# Nanobody recognition of the 3-isopropylmalate dehydratase small subunit

The target was the small subunit of 3-isopropylmalate dehydratase from Clostridia.

Target sequence: MVPIFRGKVWKFGDNVDTGQILPGQYLTLTDPHELAQHAMESIRPGFASLVQPGDLIVAGHNFGTGSSREHAAKALKYAGIAAVLAESIARIFFRNAFNIGMAAIPVKGISSMVTEGDWLEIDLHQGIVINLTTGRYISFAPLPSVMLAILAEGGIIPYTTKLLTQERGINV

Starting nanobody, numbered sequentially along the chain: QVQLQESGGGLVQAGGSLRLSCAASGNPISSYIMGWYRQAPGKEREFVAAINTLDSAFYADSVKGRFTISRDNAKNTVYLQMNSLKPEDTAVYYCASLKYDYWGQGTQVTVSS

Co-folded model of the target and the binder:
């Protein structure tokens, strides 16, 4: 079961694309921890060294546009980002994030209620975001239970592995 | 639907204490994130405290260490214990259910110097 998230905000604007999240020169790297060291380096120098596990991204419209590769989502997850909240999120980035066990949540109005360094709490079951710094809050449509299960297992591969093990009676 | 009714406000000397109650009718408050907000005349509404569905509380910096939010699910009631009150705590205090945006009508707290 996916718990309530609580973390400090890194705020970005509109149209943050996958090349800004992870510059294309790093697409040949295969180790997610190496990818993470370069997360956001072109638009936020020092991001990877300052992010703490459980930190959150808040962004504007069209977050994650560009490449269909999962490198950008991996870079953010392995840097320590627990979730991305944005006015809108590119469909391919949304899928890639959930497949690797990172939440990507479209929340209309999130940009105007959050300042860099604010603390948020996200309850995925209830579909609510609370700004703990200011007390402002927004509801969003709760995720389907299958998506919450994918997040709880850490992504699509561990989720489907658990399903196959249960269907075959194999405890791994 | 939830109906919320605050009580326990009043006039108190600086340094004193009050306990606010928020009685809920309708759905159980155990299903909601519950919060307290306050509004002084001519000012915008200000966050005070909230308690999530796991009973984890969080507070505005201006009240940390002085105020305590709690709930009693059996009585369907949320509380705000206010200690070491200051004149700047003077406001109408509102109870809210944050997910569904239900609000009480408020209770006045006045702290005299």
């Amino acid at each position: 079961m996916v718990p309530i998230f609580r973390g400090k905000v890194w705020k970005f604007g509109d149209n943050v694309d996958t090349g800004q999240i992870l510059p294309g020169q790093y697409l040949t790297l295969t180790d997610p921890h190496e990818l993470a060291q370069h997360a956001m380096e072109s638009i936020r120098p020092g991001f990877a060294s300052l992010v703490q596990p459980g930190d959150l991204i808040v962004a504007g419209h069209n977050f994650g546009t560009g490449s269909s590769r999962e490198h950008a989502a991996k870079a953010l997850k392995y840097a320590g980002i627990a979730a991305v909240l944005a006015e809108s999120i590119a469909r391919i980035f949304f899928r890639n994030a959930f497949n690797i066990g990172m939440a990507a949540i479209p929340v209309k109005g999130i940009s105007s209620m959050v300042t860099e360094g604010d603390w948020l709490e996200i309850d995925l079951h209830q579909g609510i975001v609370i700004n703990l710094t200011t007390g402002r809050y927004i509801s969003f449509a709760p995720l389907p239970s299958v998506m919450l299960a994918i997040l709880a297992e850490g992504g699509i591969i561990p989720y489907t592995t658990k399903l196959l093990t249960q269907e075959r009676g194999i405890n791994v | 639907q939830v109906q919320l009714q605050e009580s326990g406000g009043g006039l108190v000397q600086a340094g004193g204490s009050l306990r606010l109650s928020c009685a809920a009718s309708g759905n159980p408050i155990s299903s909601y994130i519950m919060g307290w907000y306050r509004q002084a005349p001519g000012k915008e509404r200000e966050f005070v405290a909230a308690i999530n569905t796991l009973d984890s509380a969080f507070y505005a910096d201006s009240v940390k260490g002085r105020f305590t939010i709690s709930r009693d699910n059996a009585k369907n009631t949320v509380y705000l214990q206010m200690n070491s009150l200051k004149p700047e705590d003077t406001a109408v205090y509102y109870c809210a259910s944050l997910k569904y945006d239900y609000w009480g009508q408020g209770t006045q707290v006045t702290v005299s110097s």

All structures were computed, and their binding outcomes were predicted rather than measured.

## Step 1: Asn52Gln

In the starting nanobody, the initial baseline, Asn52 of CDR2 formed a hydrogen bond with target Glu121. With Asn52Gln, predicted affinity was far lower, and the mutation was dropped. The variant could not be placed reliably on the target. Glutamine carries the same amide one methylene farther out, so reach probably mattered here.

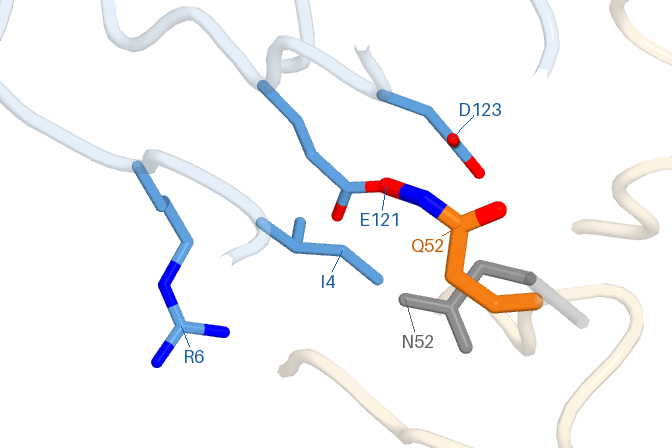
Asn52Gln, with the old side chain in gray, the new one in orange, and target Ile4, Arg6, Glu121 and Asp123 in blue. Each close-up shows one of several predicted models, with close polar atoms joined by dashes; some don't hold up in repeat predictions, and the text doesn't count them.

## Step 2: Leu54Arg

Leu54Arg replaced a CDR2 leucine that rested against target Ile4. The mutation was predicted to be tolerated, with no clear gain, and the baseline stood. Arginine kept that contact, reached target Met1 and hydrogen-bonded to the backbone of target Val2. The cost of ordering a flexible side chain beside a chain terminus may have offset these additions.

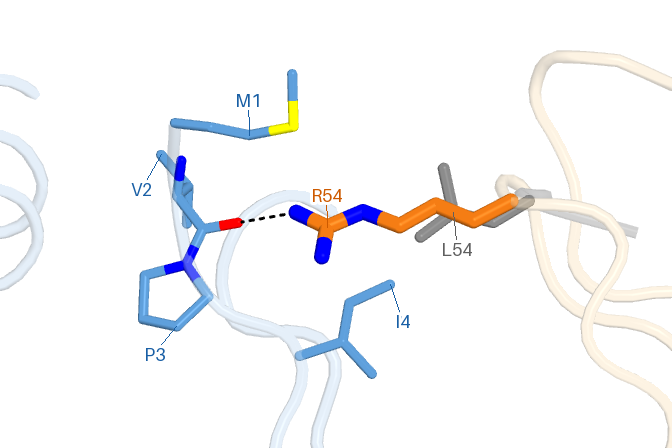
Leu54Arg beside target Met1, Val2, Pro3 and Ile4.

## Step 3: Thr53Ile/Leu98Val

Thr53Ile/Leu98Val altered a CDR2 threonine that grazed target Ile4, Asp123 and Gln126, and a CDR3 leucine lying against target Ile130 and Tyr137. The pair was predicted to be severely damaging and was discarded. No dependable binding geometry emerged. Valine may have fallen short of its nonpolar partners, or isoleucine may have disturbed CDR2.

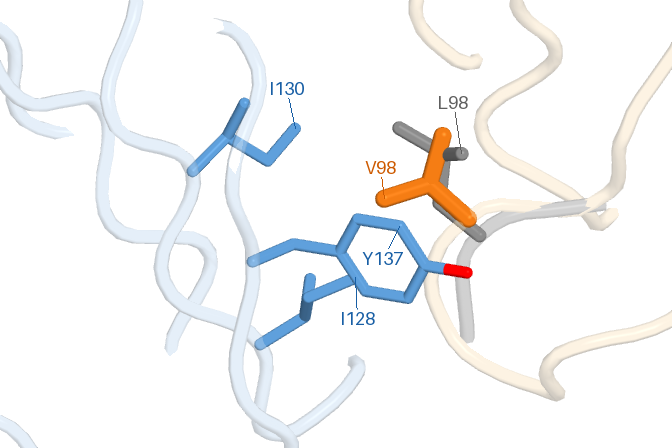
Leu98Val superposed on the baseline pose, with target Ile128, Ile130 and Tyr137.

## Step 4: Ser56Arg

Ser56Arg removed a CDR2 hydroxyl that hydrogen-bonded to target Arg6. Predicted affinity was essentially unchanged, and serine was retained. The new arginine lay against Arg6, bringing like charges close together. Contact between the long side chains perhaps compensated for the repulsion and the missing bond.

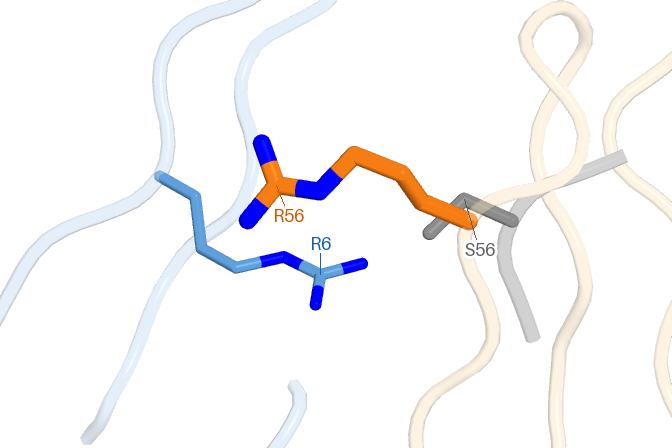
Ser56Arg next to target Arg6.

## Step 5: Asn52Asp/Asp101Lys

Asn52Asp/Asp101Lys changed the hydrogen-bond partners of target Glu121 and Tyr137, in CDR2 and CDR3 respectively. The variant was predicted to bind much more weakly and was set aside. Its placement was uncertain. Aspartate would bring a negative charge toward Glu121, while lysine could not accept a hydrogen bond from tyrosine; either could have contributed.

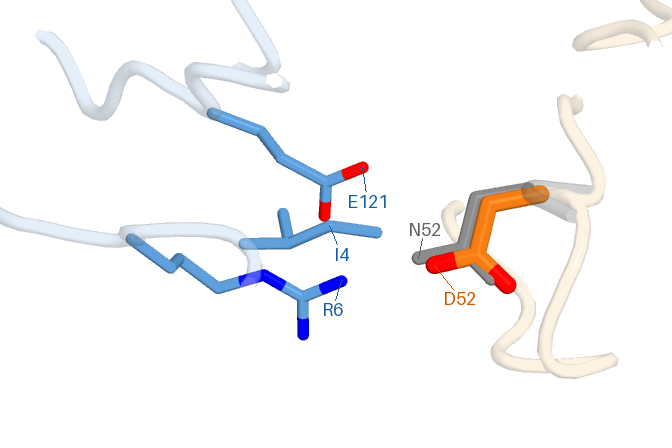
Asn52Asp overlaid on the baseline pose, with target Ile4, Arg6 and Glu121.

## Step 6: Leu54Ile

Leu54Ile exchanged the leucine touching target Ile4 for its isomer. Binding was predicted to stay about the same, so the baseline did not change. Isoleucine still met Ile4, and binder Phe58 gained a contact with target Glu121. Position 54 appeared fairly indifferent to side-chain shape.

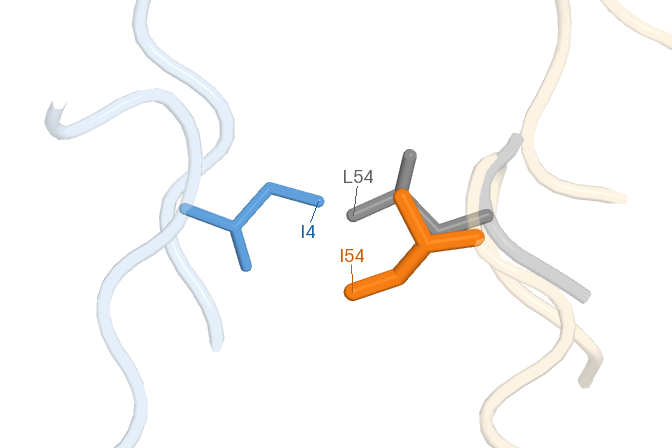
Leu54Ile alongside target Ile4.

## Step 7: Asn52Gly

Asn52Gly deleted the side chain bonded to target Glu121. This was predicted to diminish binding sharply and was not kept. The complex had no well-defined arrangement. Together with step 1, the result suggested a need for a precisely placed amide, although glycine might also have loosened the loop.

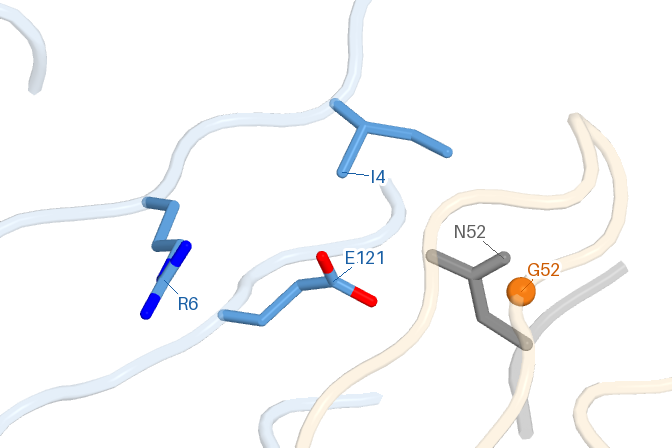
Asn52Gly with target Ile4, Arg6 and Glu121.

## Step 8: Ser31Gln/Phe58Tyr/Leu98Tyr

Ser31Gln/Phe58Tyr/Leu98Tyr involved all three CDRs. The Ser31 backbone had bonded to target Gln126, Phe58 had touched target Leu132, and Leu98 had met target Ile130 and Tyr137. Predicted affinity was much lower, and none of the mutations was retained. No trustworthy pose was found. Either tyrosine might have crowded a nonpolar contact, but the individual effects could not be separated.

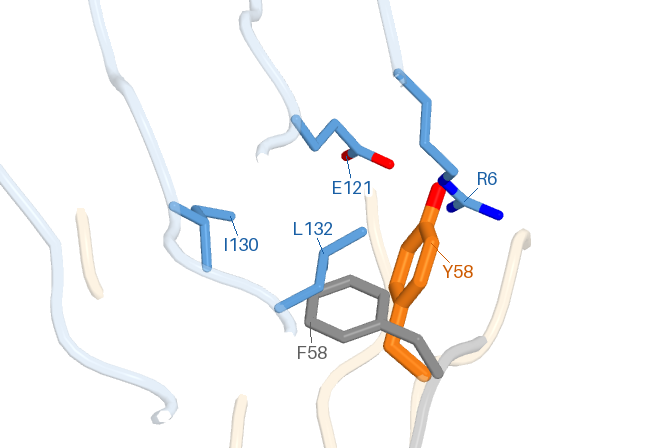
Phe58Tyr superposed on the baseline pose, with target Arg6, Glu121, Ile130 and Leu132.

## Step 9: Leu54Arg/Tyr100Ile

Leu54Arg/Tyr100Ile replaced the leucine on target Ile4 and a CDR3 tyrosine with no consistent target contact. The variant was predicted to bind more tightly and became the baseline.

Arg54 made the same contacts as in step 2, while Ile100 only brushed target Tyr137. The nanobody shifted: Tyr37 bonded to the backbone of target Leu132, Phe47 reached target Thr133, and the Ser56 backbone bonded to target Arg6. Meanwhile Ser31 lost its bond to target Gln126, Phe47 left target Gly135, and Leu98 left target Tyr137. Because Leu54Arg alone had been neutral, the gain seemed to require Tyr100Ile, perhaps acting through this repositioning.

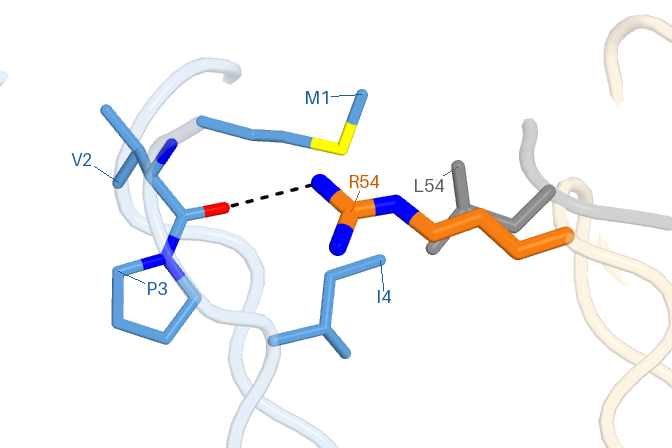
Leu54Arg with target Met1, Val2, Pro3 and Ile4.

## Step 10: Asn52Arg/Lys99Tyr

Before Asn52Arg/Lys99Tyr, Asn52 touched and bonded to target Glu121, while Lys99 of CDR3 bonded to target Gln126 and leaned on target Ile128. The combination was predicted to be highly damaging and was rejected. Its contacts could not be established. Arginine could in principle pair with glutamate, but may have been too long; losing the lysine was another possible cause.

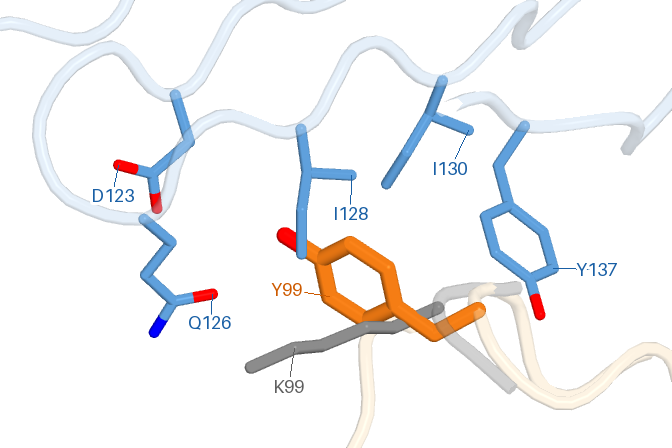
Lys99Tyr among target Asp123, Gln126, Ile128, Ile130 and Tyr137.

## Step 11: Leu98Arg

Leu98Arg introduced a charge where leucine now contacted target Ile130 and Gly135. Far weaker binding was predicted, and leucine stayed. The variant had no convincing docked position. Burying a guanidinium group against a largely nonpolar surface would probably sacrifice hydration with little in return.

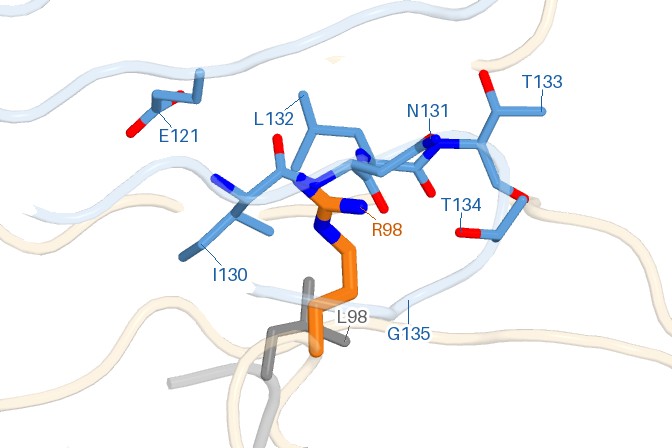
Leu98Arg overlaid on the baseline pose, with target Glu121 and Ile130 through Gly135.

## Step 12: Ile33Trp/Phe58Gln

Ile33Trp/Phe58Gln enlarged a CDR1 residue seated on target Ile130 and removed a ring that now spanned target Arg6, Trp119 and Leu132. The pair was predicted to diminish binding greatly and was abandoned. The binding mode remained unresolved. Crowding by tryptophan and loss of the aromatic surface were both plausible causes.

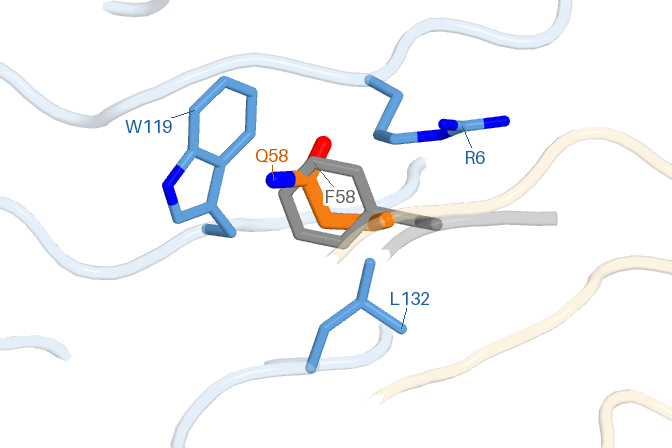
Phe58Gln facing target Arg6, Trp119 and Leu132.

## Step 13: Ala57Thr/Phe58Tyr

Ala57Thr/Phe58Tyr changed a CDR2 alanine that skimmed target Arg6 and the neighboring ring on target Arg6, Trp119 and Leu132. Predicted affinity was far lower, leaving the baseline in place. No reliable interface was obtained. The tyrosine hydroxyl may have fitted poorly, here and in step 8, but branched threonine could also have distorted the backbone.

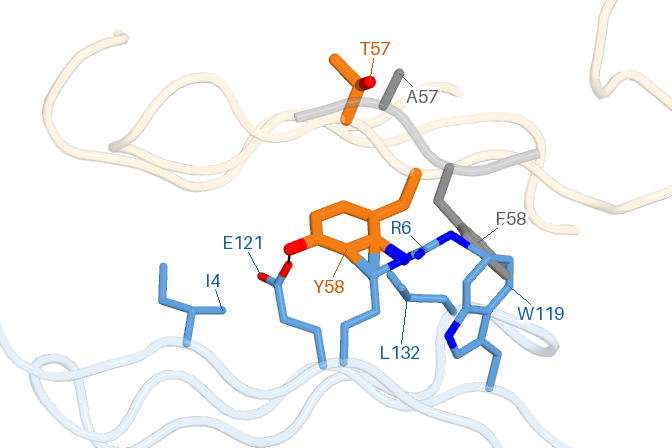
Ala57Thr/Phe58Tyr with target Ile4, Arg6, Trp119, Glu121 and Leu132.

## Step 14: Ala50Leu/Phe58Trp/Ile100Tyr

Ala50Leu/Phe58Trp/Ile100Tyr enlarged two CDR2 residues and restored the original CDR3 tyrosine. Ala50 had scarcely reached target Leu132, Phe58 had covered target Arg6, Trp119 and Leu132, and Ile100 had grazed target Tyr137. The combination was predicted to boost binding and was adopted as the baseline.

Leu50 settled against target Ile130 and Leu132. Trp58 kept the phenylalanine's partners and added a hydrogen bond to the Leu132 backbone. The contacts lost in step 9 returned, while Tyr37 gave up its bond to target Leu132 and Phe47 left target Leu132 and Thr133. Fuller coverage of the hydrophobic patch was a likely explanation, though no single mutation could be credited.

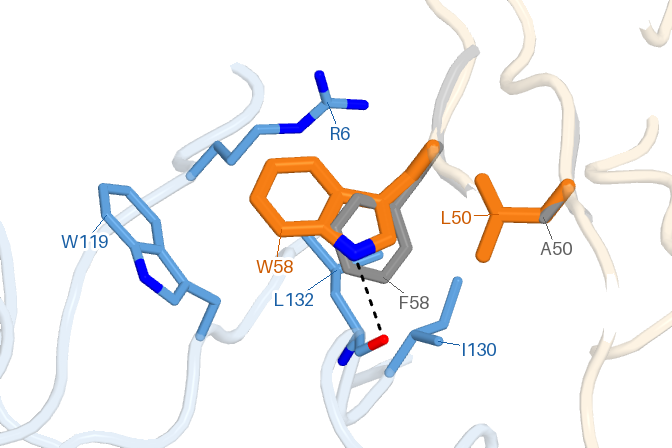
Ala50Leu/Phe58Trp with target Arg6, Trp119, Ile130 and Leu132, the preceding binder superposed on the variant's pose.

## Step 15: Trp58Leu

Trp58Leu removed the indole lying across target Arg6, Trp119 and Leu132 and bonded to the Leu132 backbone. The mutant was predicted to bind far more weakly, so tryptophan was kept. Its orientation on the target was undetermined. Hydrophobicity alone was apparently insufficient, since leucine lacks both the broad face and the hydrogen-bond donor of an indole.

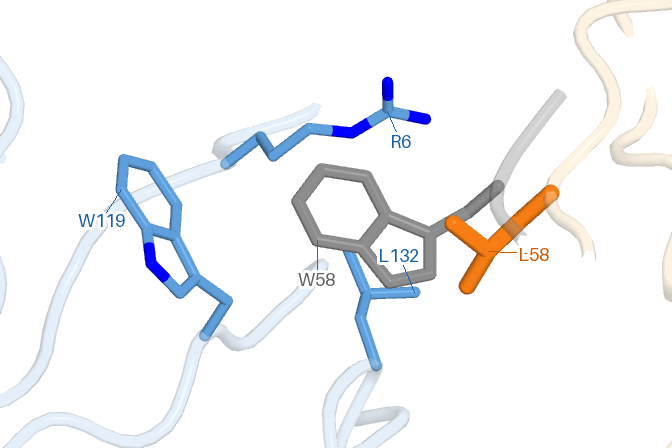
Trp58Leu beside target Arg6, Trp119 and Leu132.

## Step 16: Tyr32Arg/Thr53Tyr

Tyr32Arg/Thr53Tyr replaced a CDR1 tyrosine without a persistent target partner and a threonine in glancing contact with target Ile4, Asp123 and Gln126. The pair was predicted to be very damaging and was not carried forward. Arg32 likewise found no lasting partner, while Tyr53 pressed against Ile4 and Gln126. Binder Asn52 lost its packing on target Glu121, and Arg54 lost its hold on target Val2 and Ile4. The larger ring may have displaced its neighbors, although an indirect effect of Arg32 remained possible.

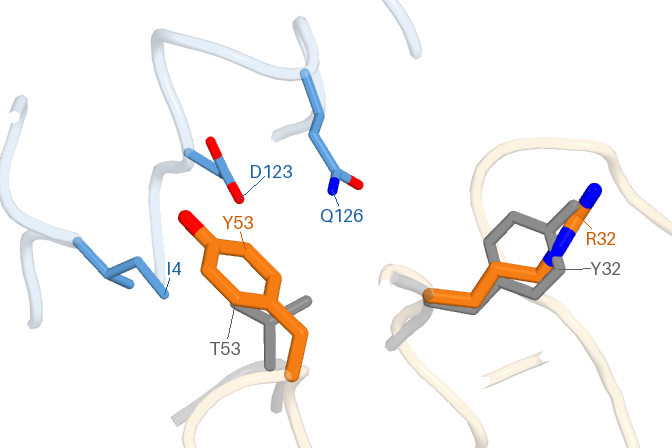
Tyr32Arg/Thr53Tyr with target Ile4, Asp123 and Gln126.

## Step 17: Ala57Pro

Ala57Pro altered the alanine that lightly touched target Arg6. The mutation was predicted to be advantageous and entered the baseline. The backbones of Pro57 and Ser56 both gained hydrogen bonds to Arg6. Proline restricts backbone rotation, and it may have held the nearby carbonyls in a suitable orientation to accept them.

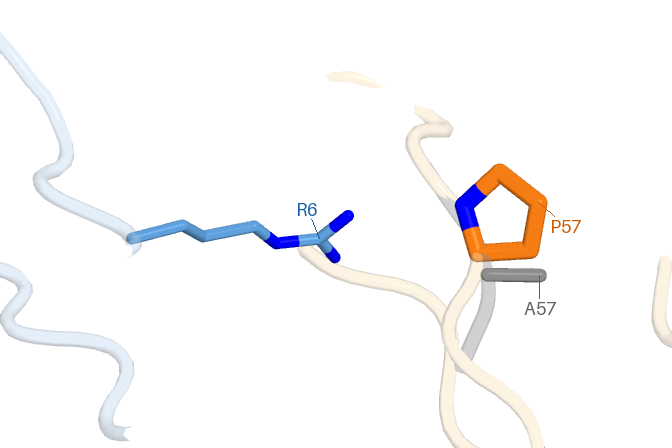
Ala57Pro next to target Arg6.

## Step 18: Asn52Asp/Arg54Glu/Leu98Lys

Asn52Asp/Arg54Glu/Leu98Lys changed the charge at each position. Asn52 had bonded to target Glu121, Arg54 had engaged target Met1, Val2 and Ile4, and Leu98 had rested on target Ile130 and Tyr137. Predicted affinity was much lower, and the baseline was retained. No credible complex emerged. Repulsion from Glu121 and burial of lysine would both fit earlier steps, but neither was isolated.

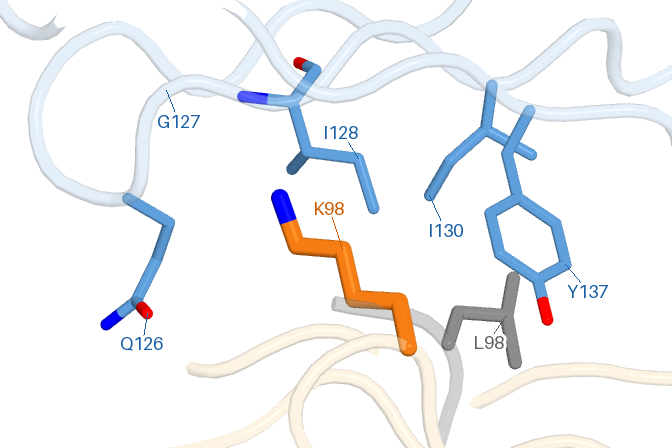
Leu98Lys overlaid on the baseline pose, with target Gln126, Gly127, Ile128, Ile130 and Tyr137.

## The resulting design and the target's preferences

The best design was that of step 17, which differed from the start by Ala50Leu/Leu54Arg/Ala57Pro/Phe58Trp. Its predicted affinity was far higher than the starting nanobody's, and its interface was modelled with confidence.

Final sequence: QVQLQESGGGLVQAGGSLRLSCAASGNPISSYIMGWYRQAPGKEREFVALINTRDSPWYADSVKGRFTISRDNAKNTVYLQMNSLKPEDTAVYYCASLKYDYWGQGTQVTVSS

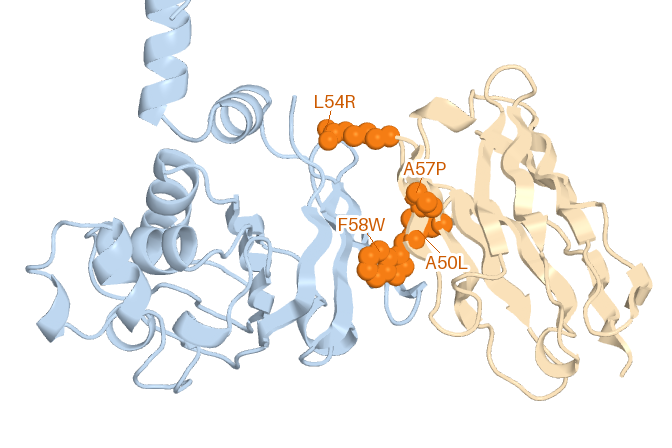
The whole final complex, with the target in pale blue, the binder in pale orange, and side chains that differ from the start as orange spheres.

The predictions favored nonpolar coverage of target Ile130, Leu132 and Tyr137, supplied by binder Ile33, Leu50 and Leu98, and a broad aromatic ring, Trp58, across target Arg6, Trp119 and Leu132. They also favored a short amide, Asn52, opposite target Glu121, and Pro57, with the local backbone bonded to target Arg6. Binder Ser31 and Lys99 bonded to target Gln126, Tyr37 to target Gly135, and Asp101 to target Tyr137, although none was tested alone. Binder position 54 accepted leucine, isoleucine or arginine, and position 56 serine or arginine.

The predictions argued against lengthening or removing the binder's side chain at 52, placing a positive charge at 98, and giving up the ring at 58. Larger residues at 33 or 53, charges at 52 and tyrosine at 58 also looked unfavorable, though they were seen only in combination with other mutations.